Designing a minibinder against an HhH-GPD domain-containing protein

The target is an HhH-GPD domain-containing protein from Actinomycetes.

Target sequence: MTTDSRLPIEPITDPRTAFAFLLGVLFNQRMRADQAWPAPHRLAERIRGIAPAHVLALGPDAFAGRFGAAPAIHPFRRTMASRAYAAAELVAARYDGDARRIWAGASAEEFVRRLHEFEGVGERKALVALFVITRQLGIRLAGTAAGYSIRGCGKLAELFHPHHEPLLT

Starting binder sequence: SLPEEFEKLSNAEIDDEFNYTYQLGQAQGISNRELARRVSRVFAGAEDPRVKKHVRRFLRFLEENQ

In silico complex, binder last:
């Protein structure tokens, strides 16, 4: 199916692009989607890479300083720098430096649960990530998607009908 | 109701909610026109002027990005 990508998200092919996706999820707060998704690429240009190992090699203070410098990567300069660095730490510690391991072999429920371990990722960000990765990016998750729904949308569920919409797997 | 829930949110939180709504629609292949129809229907009974203003702004955004 040739659905044009509506969100400006780079295909995920390596640890750098996978971490850029994760940062895009994280930055979707106080930013429009058309600004939040490109922001990791602006960061990557500023610090000459954004794979988790690269972020960690800078160290927390140098990373925060570069992240927060004008022009801002994100309106929440300190908070999002802290969260982005913590995300790199978690990916390195638990996912062998490759954010693709967060969803590799995971069910939708496992993927969402793992995303909640990232600081600043609540129900909405995790649900957006789930739908973007499966519906826009075409990545299959383990198990059946039958019966999974937009339950995480809470207040917005009324907009997407009461029918459960299966995931692309 | 969703309009009543939005009355409890700050302006920035409402912006975030509509930003998430937009992305969920885009990811699922729902046209911006159809999403606008759904938002109009769900918020038709909204009474809070602040919520109504945010809804109009979001509907304008959907119209401009069709």
């Amino acid at each position: 199916m040739t659905t044009d990508s509506r969100l400006p998200i780079e295909p995920i092919t390596d640890p750098r692009t996978a971490f850029a996706f994760l940062l895009g999820v994280l930055f979707n707060q106080r930013m429009r989607a058309d600004q939040a998704w490109p922001a990791p690429h602006r960061l990557a240009e500023r610090i000459r890479g954004i794979a988790p190992a690269h972020v960690l090699a800078l160290g927390p203070d140098a990373f925060a300083g570069r992240f927060g410098a004008a022009p801002a990567i994100h309106p929440f300069r300190r908070t999002m720098a802290s969260r982005a660095y913590a995300a790199a730490e978690l990916v390195a510690a638990r996912y062998d430096g490759d954010a693709r391991r967060i969803w590799a072999g995971a069910s939708a429920e496992e993927f969402v649960r793992r995303l909640h371990e990232f600081e600043g990722v609540g129900e909405r960000k995790a649900l957006v990530a789930l739908f973007v990765i499966t519906r826009q990016l075409g990545i299959r998750l383990a198990g059946t998607a039958a019966g999974y729904s937009i339950r995480g949308c809470g207040k917005l569920a009324e907009l997407f009908h009461p029918h459960h919409e299966p995931l692309l797997t | 109701s969703l309009p009543e829930e939005f009355e409890k949110l700050s302006n920035a939180e409402i912006d975030d909610e509509f930003n998430y709504t937009y992305q969920l629609g885009q990811a699922q292949g729902i046209s911006n026109r159809e999403l606008a129809r759904r938002v109009s229907r769900v918020f038709a009974g909204a009474e809070d002027p602040r919520v109504k203003k945010h809804v109009r702004r979001f509907l304008r955004f959907l119209e401009e990005n069709q």

Every structure and every effect on binding described here comes from a computer prediction of the interface, and none has been measured.

1. Problem: What happens when the starting binder takes the mutations Thr21 to Trp, Gln23 to Phe and Leu35 to Tyr? Solution: The calculation strongly disfavors this variant, so the starting design remains the incumbent, the best so far. Binder Gln23 hydrogen bonds to target Asn28 and Trp37, while binder Thr21 and Leu35 rest against target Leu159 and Phe160, respectively. The variant cannot be placed reliably. Lost hydrogen bonds and aromatic crowding are both plausible causes.

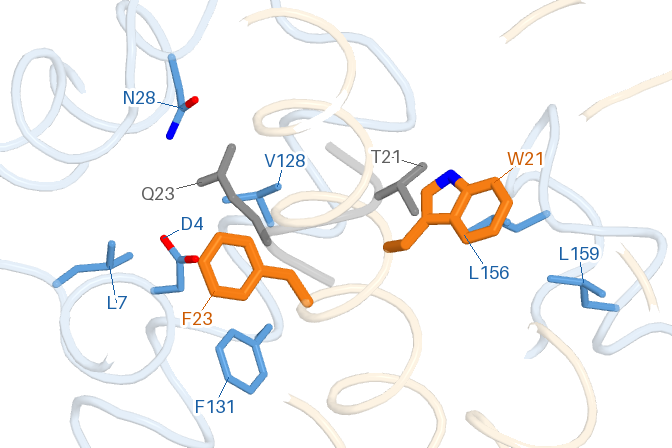
Gln23 to Phe and Thr21 to Trp, with old side chains in gray, new ones in orange, and target residues including Asn28, Val128 and Leu159 in blue. Only one of the repeated predictions is pictured each time, with dashes for its possible hydrogen bonds; some don't hold up in repeat predictions, and the text doesn't count them.

2. Problem: How does binder Asn19 to Ile fare? Solution: It is expected to be a much weaker binder and is dropped. From helix 2, binder Asn19 hydrogen bonds to target Asn28 and the backbone of target Met31 and Ala33. An isoleucine side chain cannot make such bonds, which probably explains why no dependable bound structure emerges.

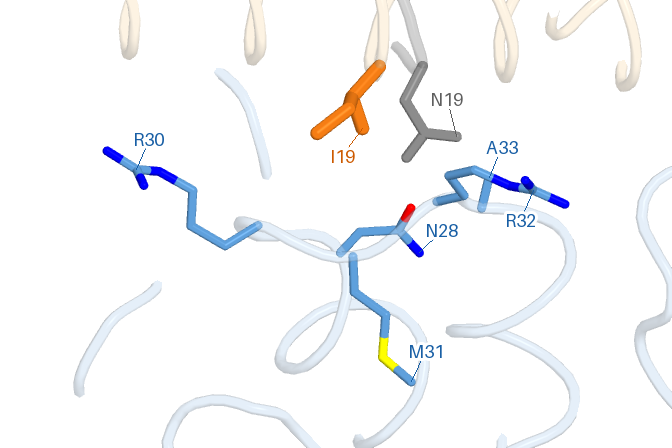
Asn19 to Ile beside target Asn28, Met31, Arg32 and Ala33.

3. Problem: What follows from binder Gln23 to Asp, Gln26 to Trp and Arg38 to Ser? Solution: The set is heavily disfavored, and the incumbent stays. Binder Gln26 normally lies against target Arg6 and Leu7, and binder Arg38 hydrogen bonds to the backbone of target Leu159. Shortening binder residues 23 and 38 may put their partners out of reach, but the variant's position is too uncertain to tell.

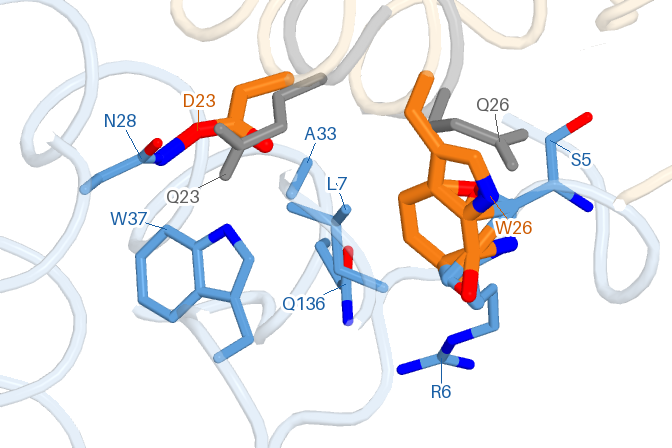
Gln23 to Asp and Gln26 to Trp near target Arg6, Leu7, Asn28 and Trp37.

4. Problem: What does binder Tyr20 to Leu do? Solution: A weaker binder is expected, so tyrosine stays. Its ring contacts target Asn28, Arg124 and Val128, and it hydrogen bonds to the Asn28 backbone. Leucine meets target Cys153 and Leu156 instead, apparently a poor exchange.

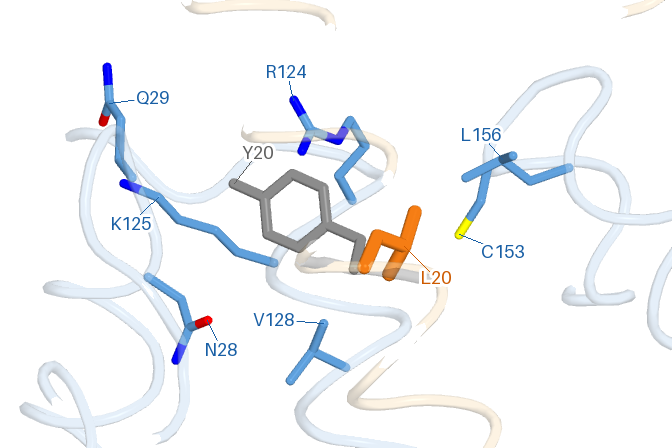
Tyr20 to Leu among target Asn28, Arg124, Val128, Cys153 and Leu156.

5. Problem: How do binder Leu9 to Val, Tyr20 to Lys and Gln26 to Arg perform together? Solution: They are strongly disfavored and discarded. Binder Leu9, in a loop, has no persistent partner, but binder Tyr20 and Gln26 touch target Arg124 and Arg6, respectively. Positive charges beside those arginines could be repelled, although there is no trustworthy complex to inspect.

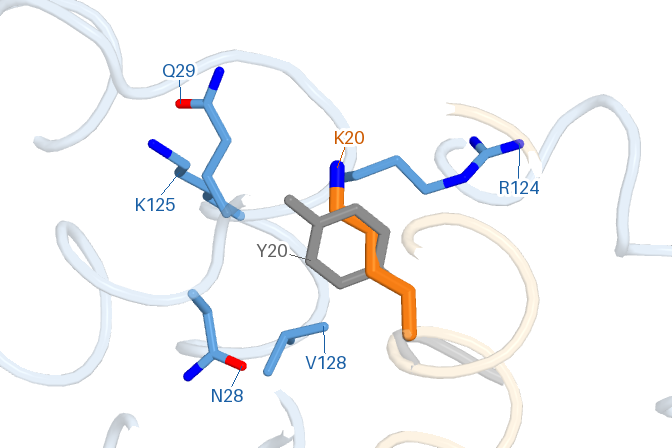
Tyr20 to Lys, overlaid on the earlier design's pose, near target Asn28, Arg124 and Lys125.

6. Problem: What is the effect of binder Asn19 to Phe? Solution: The variant is expected to bind far more weakly and is set aside. The ring still touches target Asn28, Arg32 and Ala33, but the asparagine's hydrogen bonds vanish, as do those from binder Asp16 and Tyr20 to the target backbone. As with isoleucine, packing seems unable to replace polar bonding here.

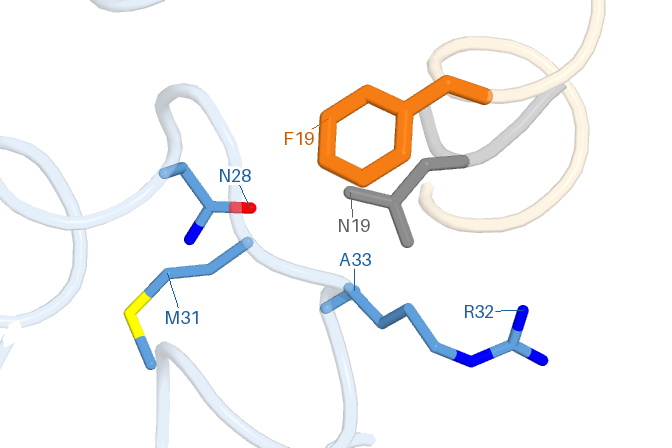
Asn19 to Phe with target Asn28, Met31, Arg32 and Ala33.

7. Problem: What comes of binder Gly25 to Ala, Ala27 to Val and Phe61 to Trp? Solution: The calculation favors this variant, which becomes the incumbent. Binder Ala25 settles against target Phe160, which glycine only grazed. Where binder Ala27 met target Phe131 and Val132, valine reaches target Leu7, Val132, Arg135 and Gln136. In helix 4, binder Trp61 keeps target Arg32 and adds Asp34. Elsewhere, binder Glu5 gains a salt bridge to target Lys155, while binder Asp16 and Tyr20 lose their hydrogen bonds to the target backbone. Fuller packing and a steadier helix may help, but no mutation can be credited alone.

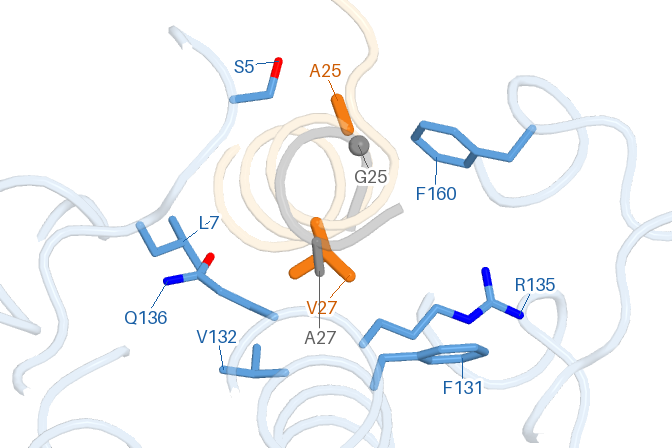
Ala27 to Val and Gly25 to Ala near target Leu7, Val132, Arg135, Gln136 and Phe160.

8. Problem: How does binder Gln28 to Leu compare with the incumbent? Solution: Predicted binding is about the same, and the mutation is not adopted. Late in helix 2, glutamine touches target Phe160. Leucine keeps that contact and adds target Ile150 and Leu167, showing that extra contacts need not improve a prediction.

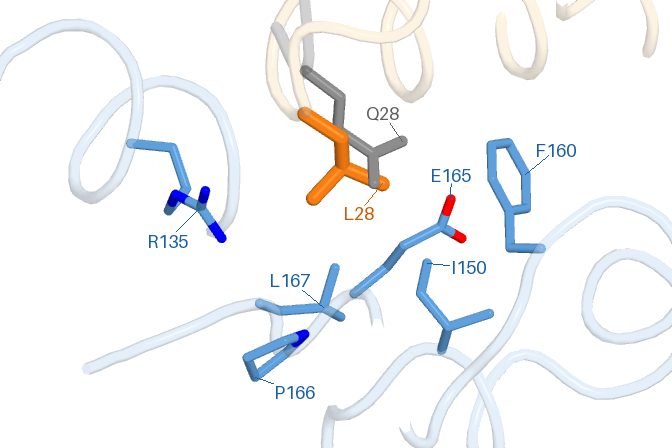
Gln28 to Leu beside target Ile150, Phe160 and Leu167.

9. Problem: What results from binder Leu9 to Tyr, Ser31 to Thr and Leu35 to Glu? Solution: A much weaker binder is expected, and the incumbent holds. Binder Leu9 now leans on target Lys155, binder Ser31 skims target Ser5, and binder Leu35 brushes target Leu159 and Phe160. The variant finds no convincing placement. A charge beside that hydrophobic pair is one possible cause.

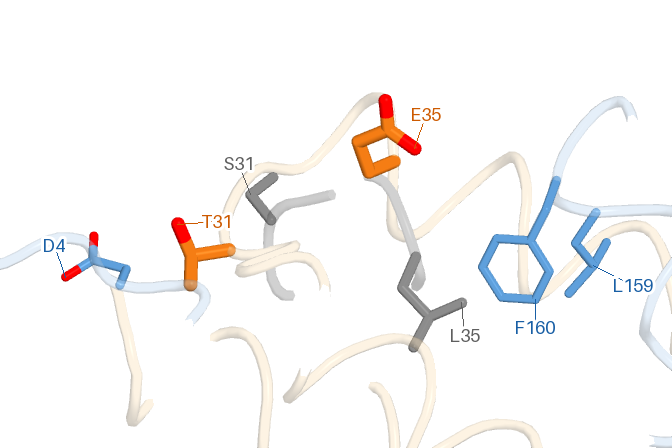
Leu35 to Glu and Ser31 to Thr, overlaid on the earlier design's pose, with target Asp4, Leu159 and Phe160.

10. Problem: What does binder Thr21 to Ile do? Solution: It is favored by the calculation and carried forward. In the incumbent, this helix 2 threonine touches target Leu156 and Phe160. Isoleucine adds target Leu159, and binder Asp16 regains its hydrogen bond to the backbone of target Arg30. Replacing a hydroxyl with hydrocarbon probably suits the nonpolar patch.

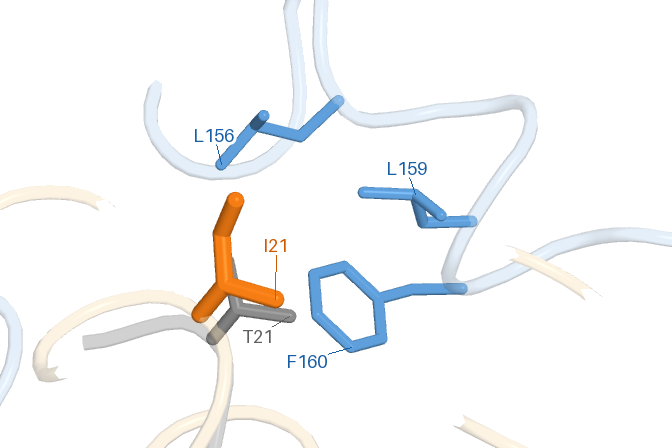
Thr21 to Ile against target Leu156, Leu159 and Phe160.

11. Problem: How do binder Asn11 to Ser, Tyr20 to Val and Gln28 to Leu fare? Solution: The variant is expected to be a stronger binder and takes over as incumbent. Binder residue 11 has no lasting contact in either form. Binder Val20 keeps target Arg124 and Val128 while giving up Leu156. Binder Leu28 nestles against target Phe131, Arg135 and Phe160, where glutamine made only glancing contact. Better nonpolar fit is plausible, but Leu28 alone made no difference earlier, and the gain cannot be assigned to one mutation.

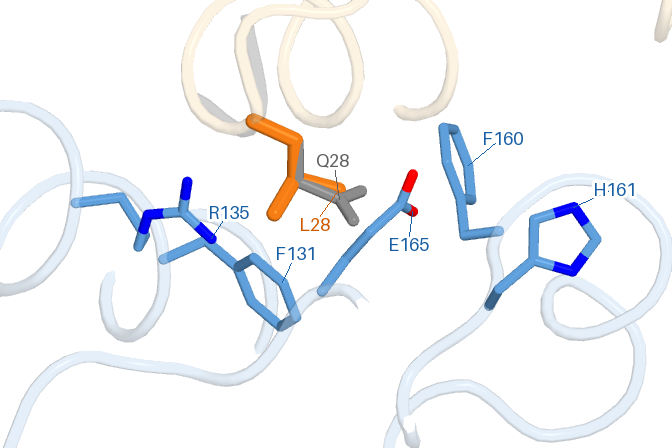
Gln28 to Leu among target Phe131, Arg135 and Phe160.

12. Problem: What is the effect of binder Ala36 to Leu? Solution: The calculation is essentially indifferent, so alanine stays. Neither side chain at this helix 3 position steadily engages the target, which likely explains the result.

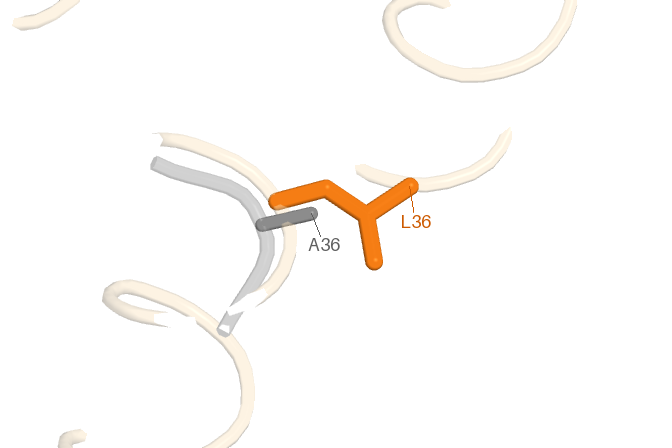
Ala36 to Leu, with no target residue near enough to draw.

13. Problem: What happens with binder Glu5 to His, Gln23 to Leu and Ile30 to Asn? Solution: The combination is sharply disfavored and left behind. In the incumbent, binder Glu5 hardly reaches target Lys155, whereas binder Ile30 sits against target Phe160 and binder Gln23 bonds to target Asn28 and Trp37. No reliable complex is predicted. Every replacement of Gln23 has ended this way, suggesting that its amide matters, though other mutations always accompany it.

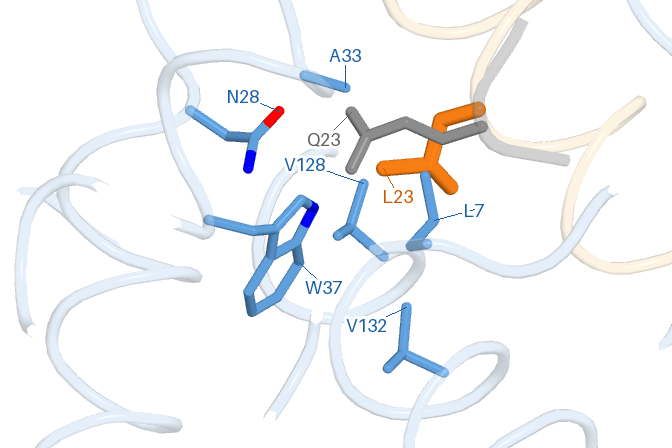
Gln23 to Leu near target Leu7, Asn28, Trp37 and Val128.

14. Problem: What follows from binder Val20 to Glu, Gln26 to Glu and Arg38 to Leu? Solution: Far weaker binding is predicted, and the incumbent stands. Binder Glu20 forms salt bridges with target Arg124 and Lys155, but the whole binder shifts. Its residue 26 leaves target Arg6 and Leu7, and its residue 38 loses a hydrogen bond to the target Leu159 backbone and a salt bridge to target Glu165. The new charge pairs apparently do not compensate.

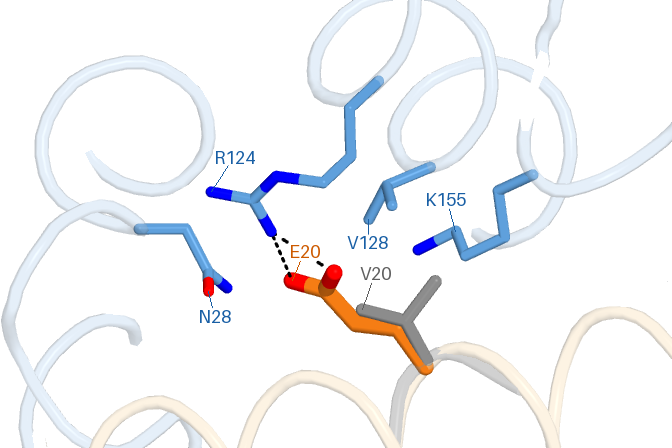
Val20 to Glu, with the old binder overlaid on the new pose, near target Arg124, Val128 and Lys155.

15. Problem: How does binder Val39 to Tyr perform? Solution: It is disfavored by the calculation and not kept. From helix 3, valine only grazes target Leu159, while tyrosine presses against it. Binder Asp16 also trades contact with target Gln29 for a salt bridge to target Arg30. These contacts do not explain the decline.

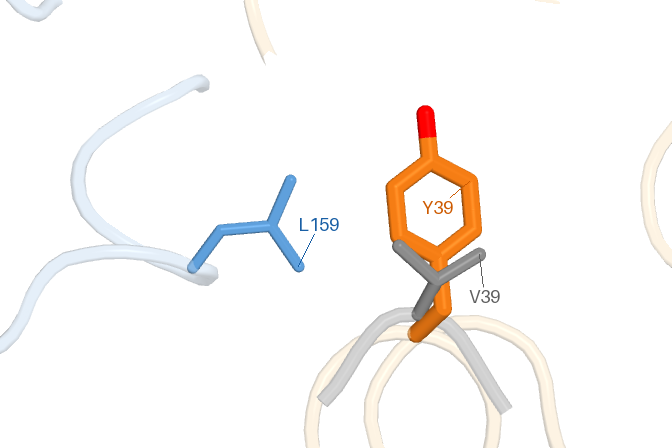
Val39 to Tyr beside target Leu159.

16. Problem: What comes of binder Ala12 to Ser, Ile21 to Val and Leu28 to Gln? Solution: Expected binding is roughly unchanged, and the incumbent is retained. Binder residue 12 still touches target Arg30. Binder Val21 keeps target Leu159 but loses Leu156, and binder Gln28 keeps target Phe131 but loses Arg135 and Phe160. The interface seems to tolerate this trimming, at least in combination.

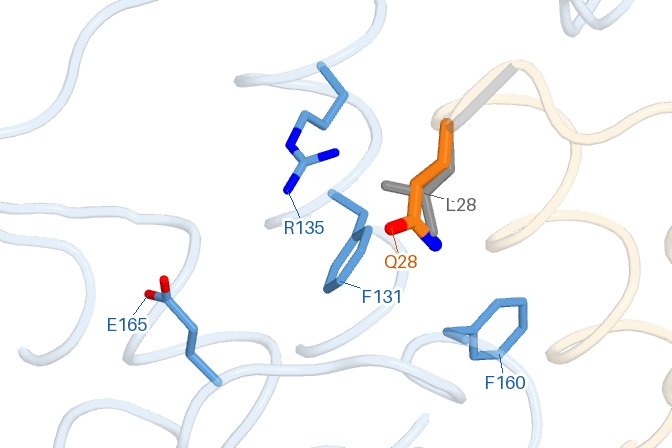
Leu28 to Gln with target Phe131, Arg135 and Phe160.

17. Problem: What do binder Asn19 to Asp, Ile21 to Met and Val42 to His do together? Solution: The variant is expected to be a weaker binder and is dropped. Binder Met21 retains target Leu156 and Leu159, and binder His42 retains target Glu158 and Leu159. Binder Asp19 still bonds to the target Ala33 backbone but no longer to target Asn28 or Met31. Aspartate lacks asparagine's side-chain hydrogen bond donor, making it a likely but unproven cause.

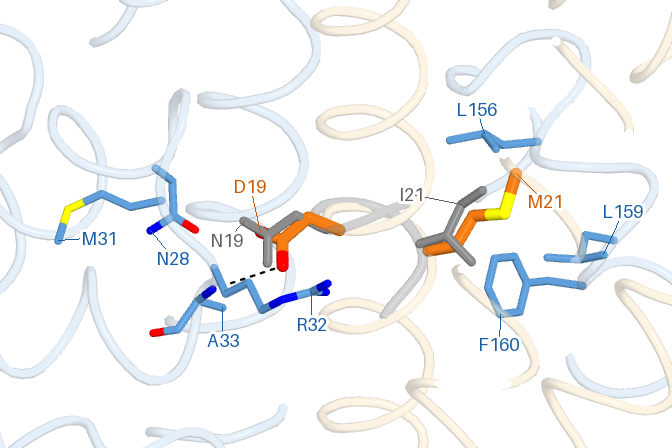
Asn19 to Asp and Ile21 to Met near target Asn28, Met31, Ala33, Leu156 and Leu159.

18. Problem: How do binder Asn19 to Asp, Val20 to Leu and Gln26 to Lys fare? Solution: The calculation strongly disfavors them, leaving the incumbent in place. Binder Asp19 gains a salt bridge to target Arg32 but again loses its bonds to target Asn28 and Met31. Binder Leu20 swaps target Val128 for Leu127, binder Lys26 loses target Leu7, and the salt bridge from binder Glu17 to target Arg124 breaks. These losses along helix 2 probably add up.

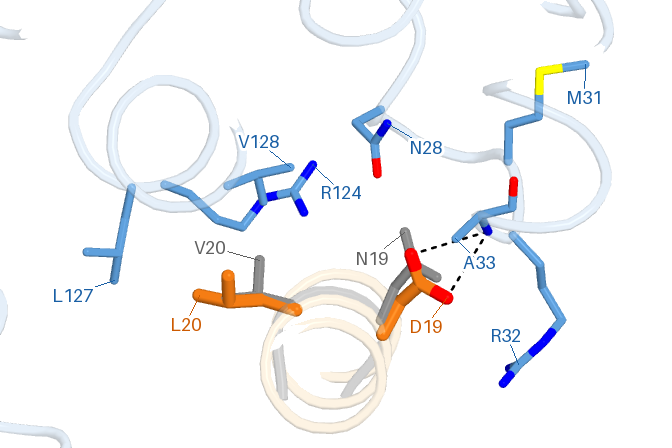
Asn19 to Asp and Val20 to Leu near target Asn28, Arg32, Arg124, Leu127 and Val128.

The best design is variant 11, which is expected to be a much stronger binder than the start. It carries Asn11 to Ser, Tyr20 to Val, Thr21 to Ile, Gly25 to Ala, Ala27 to Val, Gln28 to Leu and Phe61 to Trp.

Final binder sequence: SLPEEFEKLSSAEIDDEFNVIYQLAQVLGISNRELARRVSRVFAGAEDPRVKKHVRRFLRWLEENQ

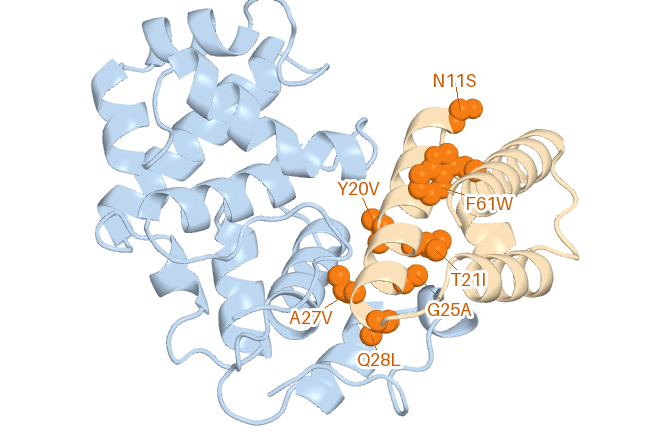
The final complex, with the target in pale blue, the binder in pale orange and side chains that differ from the start as orange spheres.

The predictions favor a binder whose helix 2 combines well-placed amides with compact hydrophobic side chains. Binder Asn19, bonding to target Asn28 and the backbone of Met31 and Ala33, is the best-supported requirement. Binder Gln23, bonding to target Asn28 and Trp37, also appears important, on less direct evidence.

Around these amides, the favored binder places Val20 against target Arg124 and Val128, and its Ile21 against target Leu156 and Leu159. Its Leu24, Val27, Leu28 and Ile30 cover the surface around target Phe131 and Phe160, although position 28 also accepts glutamine. It keeps salt bridges from binder Glu17 to target Arg124 and from binder Arg38 to target Glu165, with binder Gln26 beside target Arg6 and Leu7 and binder Trp61 against target Arg32.

The predictions argue against replacing binder Asn19 or Gln23, and against leucine at binder position 20 or tyrosine at 39. Variants with new charges at binder positions 20, 26 or 35 are all strongly disfavored, even when salt bridges form, though those charges are tested only alongside other mutations.